Client: The target is a bacterial response regulatory domain-containing protein.

Target sequence: MVLADDQQDIREFIGFALERAGYEVATAAEGAQALALLSSRPADLLITDLFMLGQQGFETIARCKAKFPETKIIVISAGNVPGMPHDFLAAVELLGVAATLRKPFDEDTLLATVRKVLSPG

Starting minibinder: SPPSKELIELLRKAYEKDPDAAVTLFLLEAILFRMFAGLSLEEAEKRVIELIELVVKDPEKAKKVIESFKKYLPRVNKEVEIIKKAKSQ

Predicted structure:
Amino acid sequence: MVLADDQQDIREFIGFALERAGYEVATAAEGAQALALLSSRPADLLITDLFMLGQQGFETIARCKAKFPETKIIVISAGNVPGMPHDFLAAVELLGVAATLRKPFDEDTLLATVRKVLSPG
Amino acid sequence: SPPSKELIELLRKAYEKDPDAAVTLFLLEAILFRMFAGLSLEEAEKRVIELIELVVKDPEKAKKVIESFKKYLPRVNKEVEIIKKAKSQ
């Protein structure tokens, strides 16, 4: 699976949790690097921070869904601040991602979400 | 560069599911342009309005989405600063 988050602490937490659970994880600190990893070796899962989508914004999600239809997408974020009309993650769910996770989350919540997303349909 | 057909269709499906929550998706796109494409608020606004017009084909419905987007647009710069502070730790 591919993990895209620019915060080193978050990458290390998620990466170590997934590796301990037996998943093979490639990490990216930038959105363009994450897409390049998927192009070179397809993965069953992309976990991306909402604000790692880069200058292309939601094109990154649209391209991933079109080019890698077998790759599931989990979007993670701290959420929004007061004064915005709706919750960011709830809105992102409308893009047909496989799940969303609000920071902070513990290892158990992460692994349960990943197992649910990757379970055979 | 123009938005891809894939993006337009993805956002159109989102808008059809929940038109009010789709306004938040357009505001998120403006935030991403401000943070990563180096656009001013005015440049990000213009790019996202063009995107709204491509996504929402009915001109009267597009007007309503644009009005709602503009209502919250001044808060985009505040959100950018908050995200930047959270990432600098």

Consultant: All structures and outcomes here are computed predictions, untested by experiment.

Client: The first variant changes binder serine 4 to glutamine and threonine 24 to leucine. Ser4 hydrogen-bonds to target Glu59; Thr24 touches target His86, Phe88 and Ala91 and bonds to the His86 backbone. Which binds more tightly, variant or start?

Consultant: The start, by prediction. Gln4 loses the backbone bond to Glu59, while Leu24, lacking a hydroxyl, loses the His86 bond and also leaves Phe88. Either edit could be responsible.

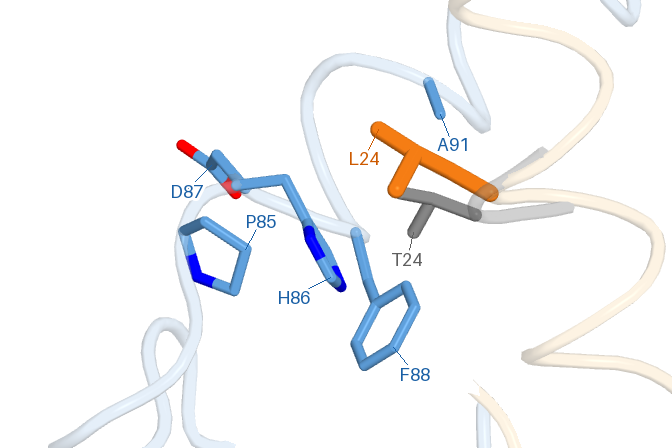
Threonine 24 to leucine near target His86, Phe88 and Ala91, with the old side chain gray, the new orange and target residues blue. In every panel, a dashed line is a polar contact in that particular model; the text goes by what most predictions agree on, which may be fewer bonds.

Client: Binder Leu28 sits against target Leu50, Phe51, Phe58 and Phe88. How does leucine 28 to isoleucine alter recognition?

Consultant: Predicted recognition improves, making this the current lead. Ile28 keeps the same partners, and binder Lys17 gains a bond to the target's Leu94 backbone. Isoleucine's branching may fit this hydrophobic pocket better.

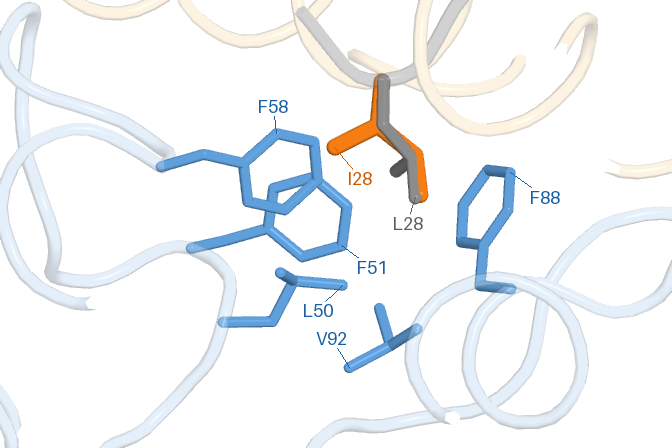
Leucine 28 to isoleucine among target Leu50, Phe51, Phe58 and Phe88.

Client: Binder Ala14 touches target Leu94, and binder Ile83 touches target Phe51. What happens with alanine 14 to tyrosine plus isoleucine 83 to tryptophan?

Consultant: Binding likely falls sharply. Tyr14 adds target Leu95, but Trp83 finds no steady partner, and binder Lys87 loses its salt bridge to target Asp6. Either ring may be too bulky.

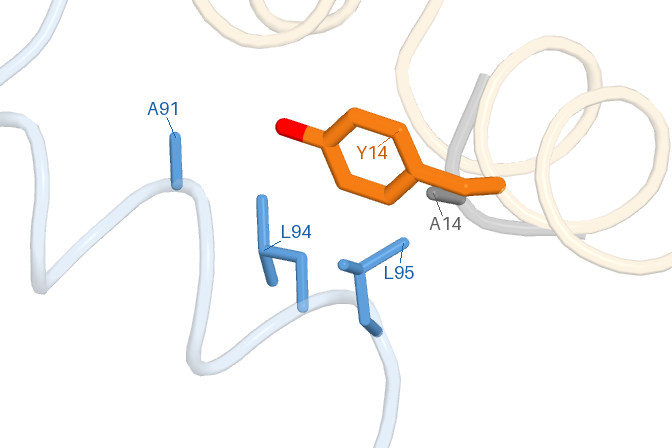
Alanine 14 to tyrosine beside target Leu94 and Leu95.

Client: Would leucine 27 to serine with leucine 32 to valine help or hurt? Binder Leu27 meets target Met84 and Pro85; Leu32 meets target Phe51 and Gly57.

Consultant: The predicted interaction stays about the same. Ser27 only grazes Met84, while Val32 keeps its partners and adds target Gln55. Neither leucine seems essential.

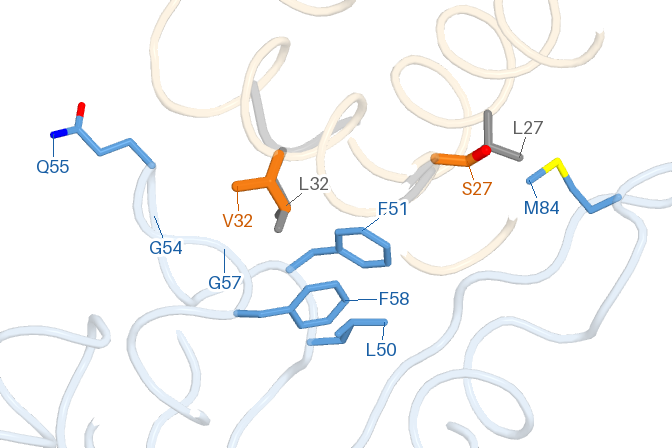
Leucine 32 to valine and leucine 27 to serine, with target Phe51, Gln55, Gly57 and Met84.

Client: Binder Ala37, in a loop, just brushes target Gln55. What is expected of alanine 37 to lysine?

Consultant: Binding is likely comparable to the current lead's. Lys37 rests against Gln55, but this peripheral contact apparently adds little.

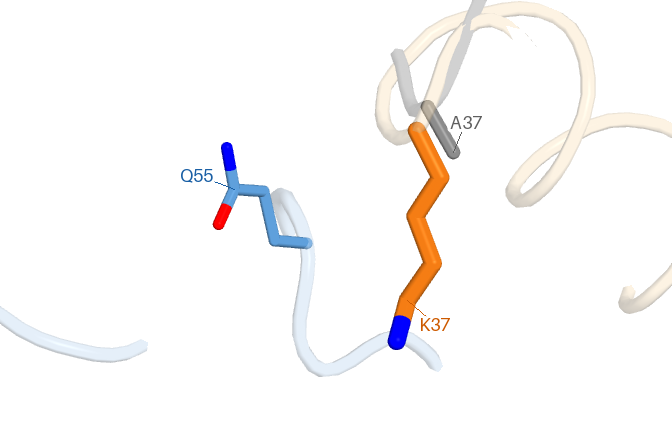
Alanine 37 to lysine beside target Gln55.

Client: Binder Ile31 contacts target Phe51 and Phe88. Does isoleucine 31 to lysine bind more or less tightly than the current lead?

Consultant: They look equivalent in the predictions. Lys31 loses Phe88 but keeps Phe51, perhaps because its hydrocarbon stem partly substitutes for isoleucine.

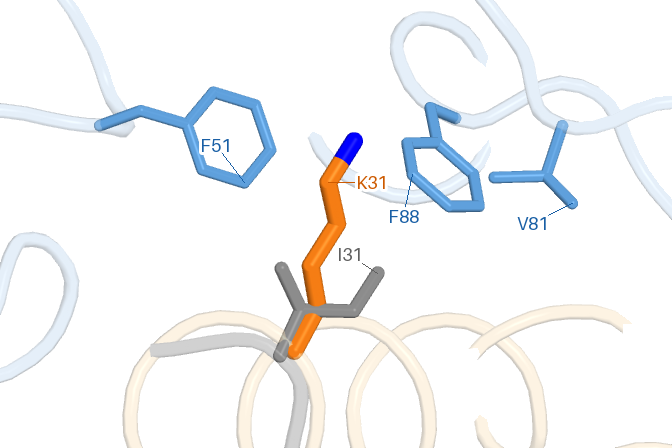
Isoleucine 31 to lysine near target Phe51 and Phe88.

Client: Binder Lys17 lies against target Leu94 and bonds to its backbone. How does lysine 17 to aspartate affect recognition?

Consultant: Predicted recognition is essentially unchanged. The shorter Asp17 hardly reaches Leu94, but a new bond from binder Arg75 to the target's Gly83 backbone may compensate.

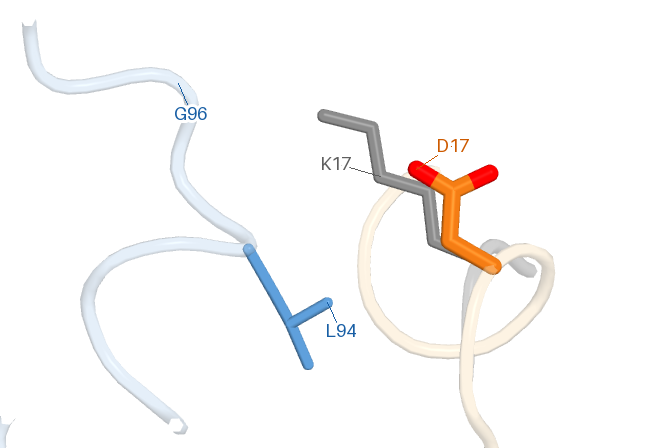
Lysine 17 to aspartate near target Leu94.

Client: Binder Tyr72 rests on target Pro85. What does tyrosine 72 to methionine do to binding?

Consultant: It likely stays put. Met72 touches both Pro85 and target Met84, so a ring seems unnecessary. Binder Thr24 loses its bond to target His86 here, suggesting that bond is dispensable.

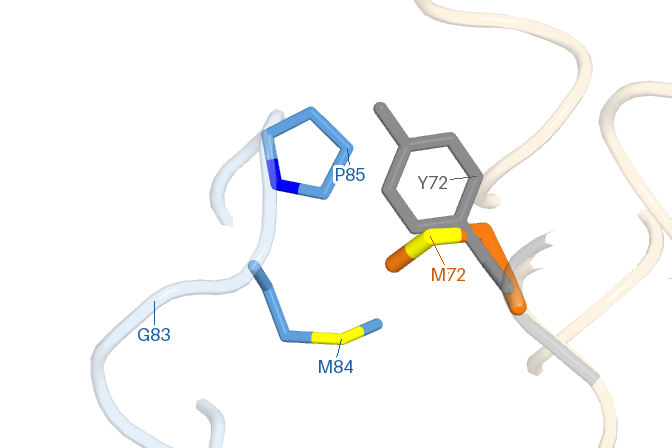
Tyrosine 72 to methionine beside target Met84 and Pro85.

Client: Binder Asp18 touches target Leu94; Leu25 nestles among target Phe58, Ala91, Val92, Leu94 and Leu95. Would aspartate 18 to glutamine plus leucine 25 to glutamate help or hurt?

Consultant: The pair likely hurts binding. Gln18 keeps its contact, but Glu25 loses Val92 and Leu94. Burying a charge in this oily patch is the plausible cost, though neither edit appears alone.

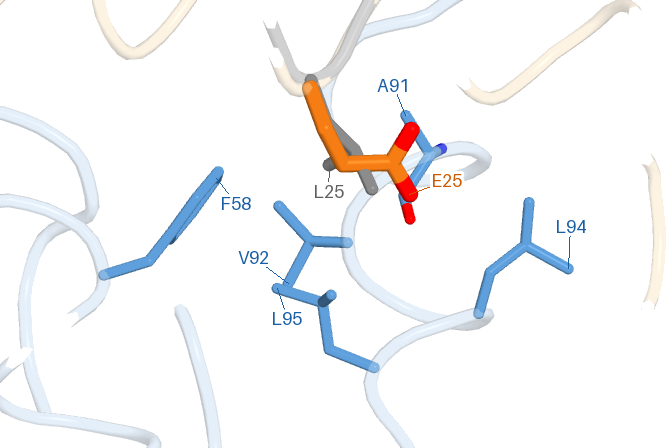
Leucine 25 to glutamate near target Phe58, Ala91, Val92, Leu94 and Leu95.

Client: Binder Ala21 touches target His86. Binder Glu79 contacts target Asn80, Val81, Met84 and Phe88, bonding to the Val81 backbone. What is expected of alanine 21 to lysine with glutamate 79 to glutamine?

Consultant: Binding is likely improved, and this becomes the current lead. Lys21 stays on His86, Gln79 keeps everything except Met84, and binder Arg75 bonds to the target's Gly83 backbone. A neutral amide may suit these partly hydrophobic surroundings, but either edit could deserve the credit.

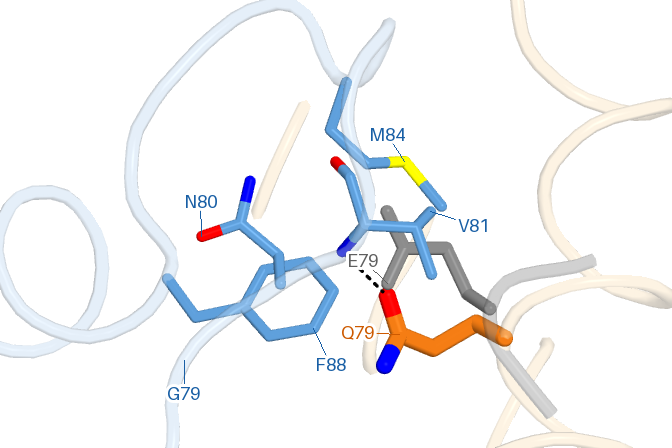
Glutamate 79 to glutamine near target Asn80, Val81, Met84 and Phe88.

Client: Binder Ile82 leans on target Val81. Which binds more tightly, isoleucine 82 to asparagine or the current lead?

Consultant: The current lead, by prediction. Asn82 has no lasting target contact, and binder Arg75 loses its bond to target Gly83. Hydrophobic contact with Val81 probably helps hold this target loop.

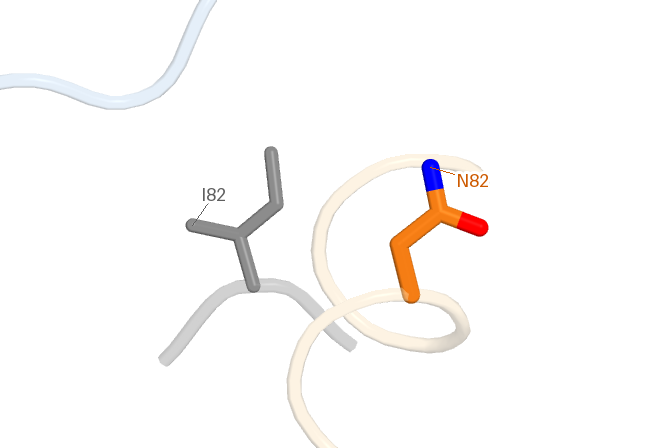
Isoleucine 82 to asparagine, with the old binder overlaid on the new pose and no target residue close enough to draw.

Client: Binder Ile28 now touches target Leu50, Phe58 and Phe88. How does isoleucine 28 to histidine alter recognition?

Consultant: Predicted recognition worsens. His28 keeps those partners and adds target Phe51, but binder Leu25 and Ile31 lose target Leu94 and Phe88, respectively. A flat, polar ring probably suits this pocket poorly.

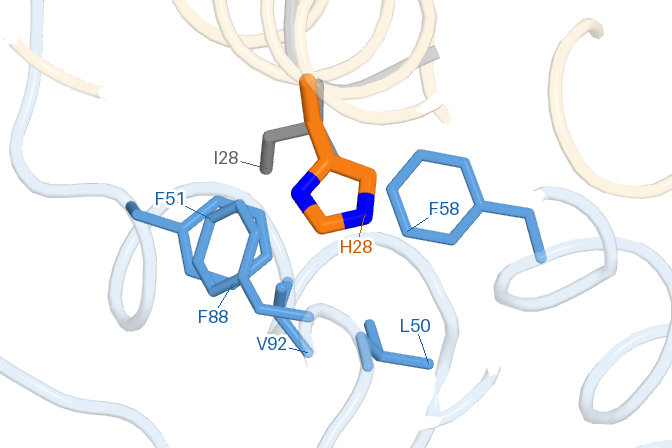
Isoleucine 28 to histidine among target Leu50, Phe51, Phe58 and Phe88.

Client: Binder Leu7 contacts target Phe58, Glu59 and Ala62. What happens with leucine 7 to arginine?

Consultant: Binding likely holds steady. Arg7 keeps only Glu59 but bonds to the target's Gln56 backbone, which may offset the lost packing.

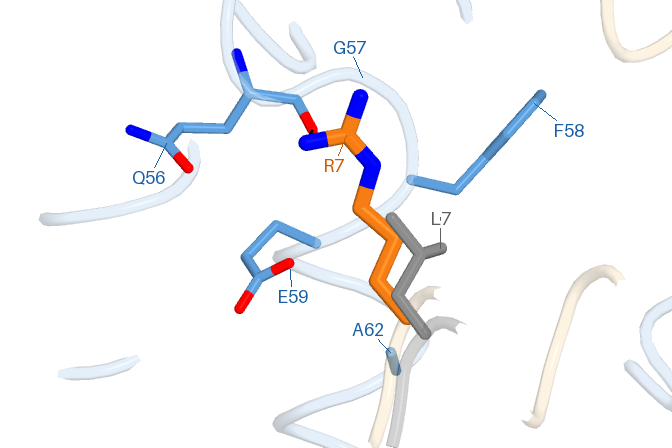
Leucine 7 to arginine near target Gln56, Phe58, Glu59 and Ala62.

Client: Would alanine 14 to methionine with leucine 27 to glutamate help or hurt? Binder Ala14 touches target Leu94, and Leu27 touches target Pro85.

Consultant: It likely hurts binding badly. Met14 keeps Leu94, Glu27 scarcely meets Pro85, and binder Lys21 and Thr24 lose interactions with target His86. Both variants enlarging position 14 fare much worse, hinting at crowding, though the new charge at 27 could also matter.

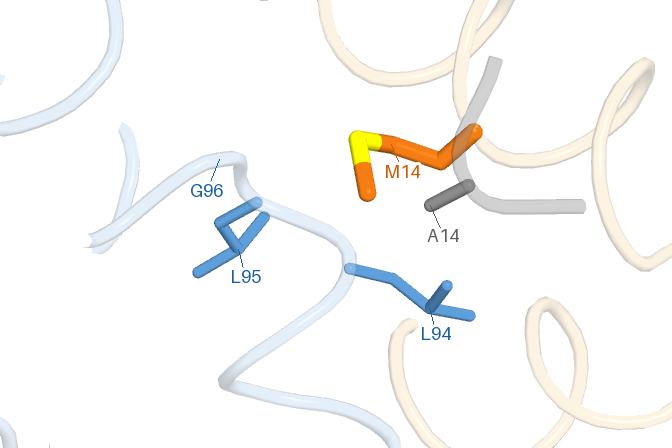
Alanine 14 to methionine beside target Leu94 and Leu95.

Client: Binder Glu6 touches target Ala62 and Ala66; Leu32 touches target Phe51, Leu53 and Gly57. What is expected of glutamate 6 to arginine plus leucine 32 to alanine?

Consultant: Binding is likely comparable. Arg6 adds contact with target Arg63, a like charge, and Ala32 merely skims target Gly54 and Gln55. Binder Ile28 and Lys87 pick up Phe51, possibly compensating.

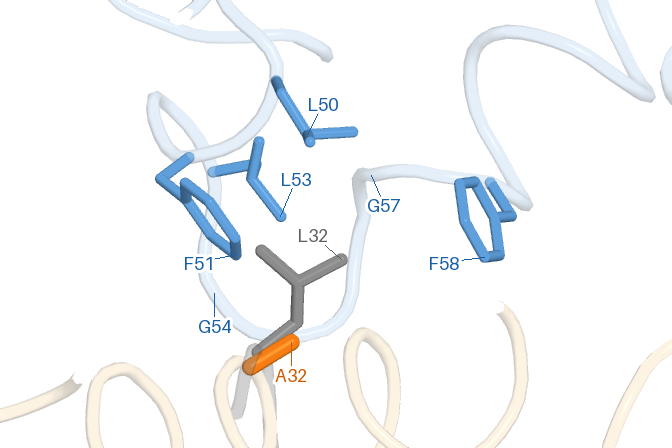
Leucine 32 to alanine near target Phe51, Leu53, Gly54 and Gly57.

Client: Binder Leu32 has those same partners, while Phe33 has no steady target contact. How does leucine 32 to lysine with phenylalanine 33 to aspartate compare with the current lead?

Consultant: The variant is predicted to bind more tightly and becomes the current lead. Lys32 lies against target Leu50, Phe51 and Gly57 and bonds to the Leu50 and Gly57 backbones, which leucine, valine and alanine side chains cannot do. That plausibly explains the gain, although Asp33, still without a steady partner, may contribute indirectly.

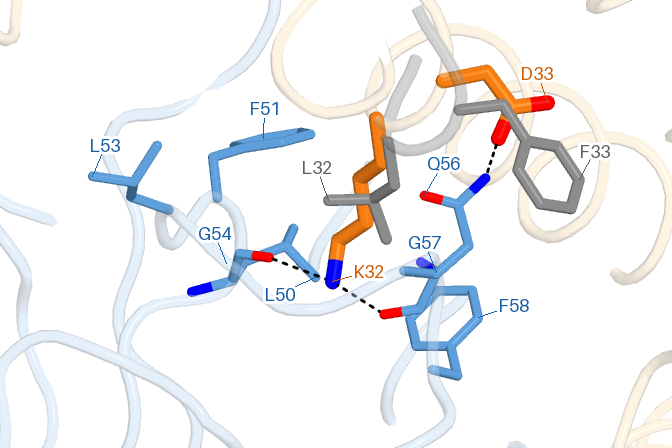
Leucine 32 to lysine and phenylalanine 33 to aspartate, with target Leu50, Phe51 and Gly57.

Client: Which design is best overall?

Consultant: That one, with far better predicted binding than the start. It carries Lys21, Ile28, Lys32, Asp33 and Gln79.

Final sequence: SPPSKELIELLRKAYEKDPDKAVTLFLIEAIKDRMFAGLSLEEAEKRVIELIELVVKDPEKAKKVIESFKKYLPRVNKQVEIIKKAKSQ

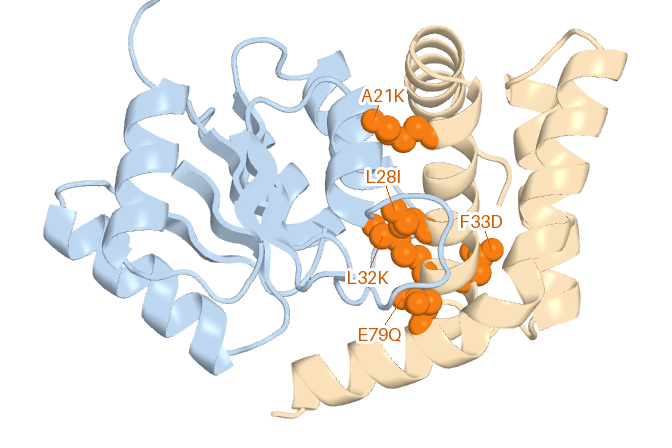
The whole final complex, target pale blue and binder pale orange, with side chains that differ from the start as orange spheres.

Client: What does this target want from a binder?

Consultant: The predictions favor a hydrophobic center: binder Ile28 against target Leu50, Phe51, Phe58 and Phe88, and Leu25 against target Phe58, Ala91, Val92, Leu94 and Leu95. Binder Ile82 adds a hydrophobic hold on target Val81.

Around that center, they favor side chains that hydrogen-bond to the target's backbone: binder Lys32 to Leu50 and Gly57, and Gln79 to Val81. Both arrive with companion edits, so their individual value is uncertain. Binder Lys87 also pairs with target Asp6 and Asp49, while binder positions 7, 17, 31, 37 and 72 tolerate the replacements tried.

The predictions disfavor histidine at binder position 28 and asparagine at 82. On evidence from paired edits only, they also warn against bulk at 14 or 83, glutamate at 25 or 27, and replacing Ser4 and Thr24 together.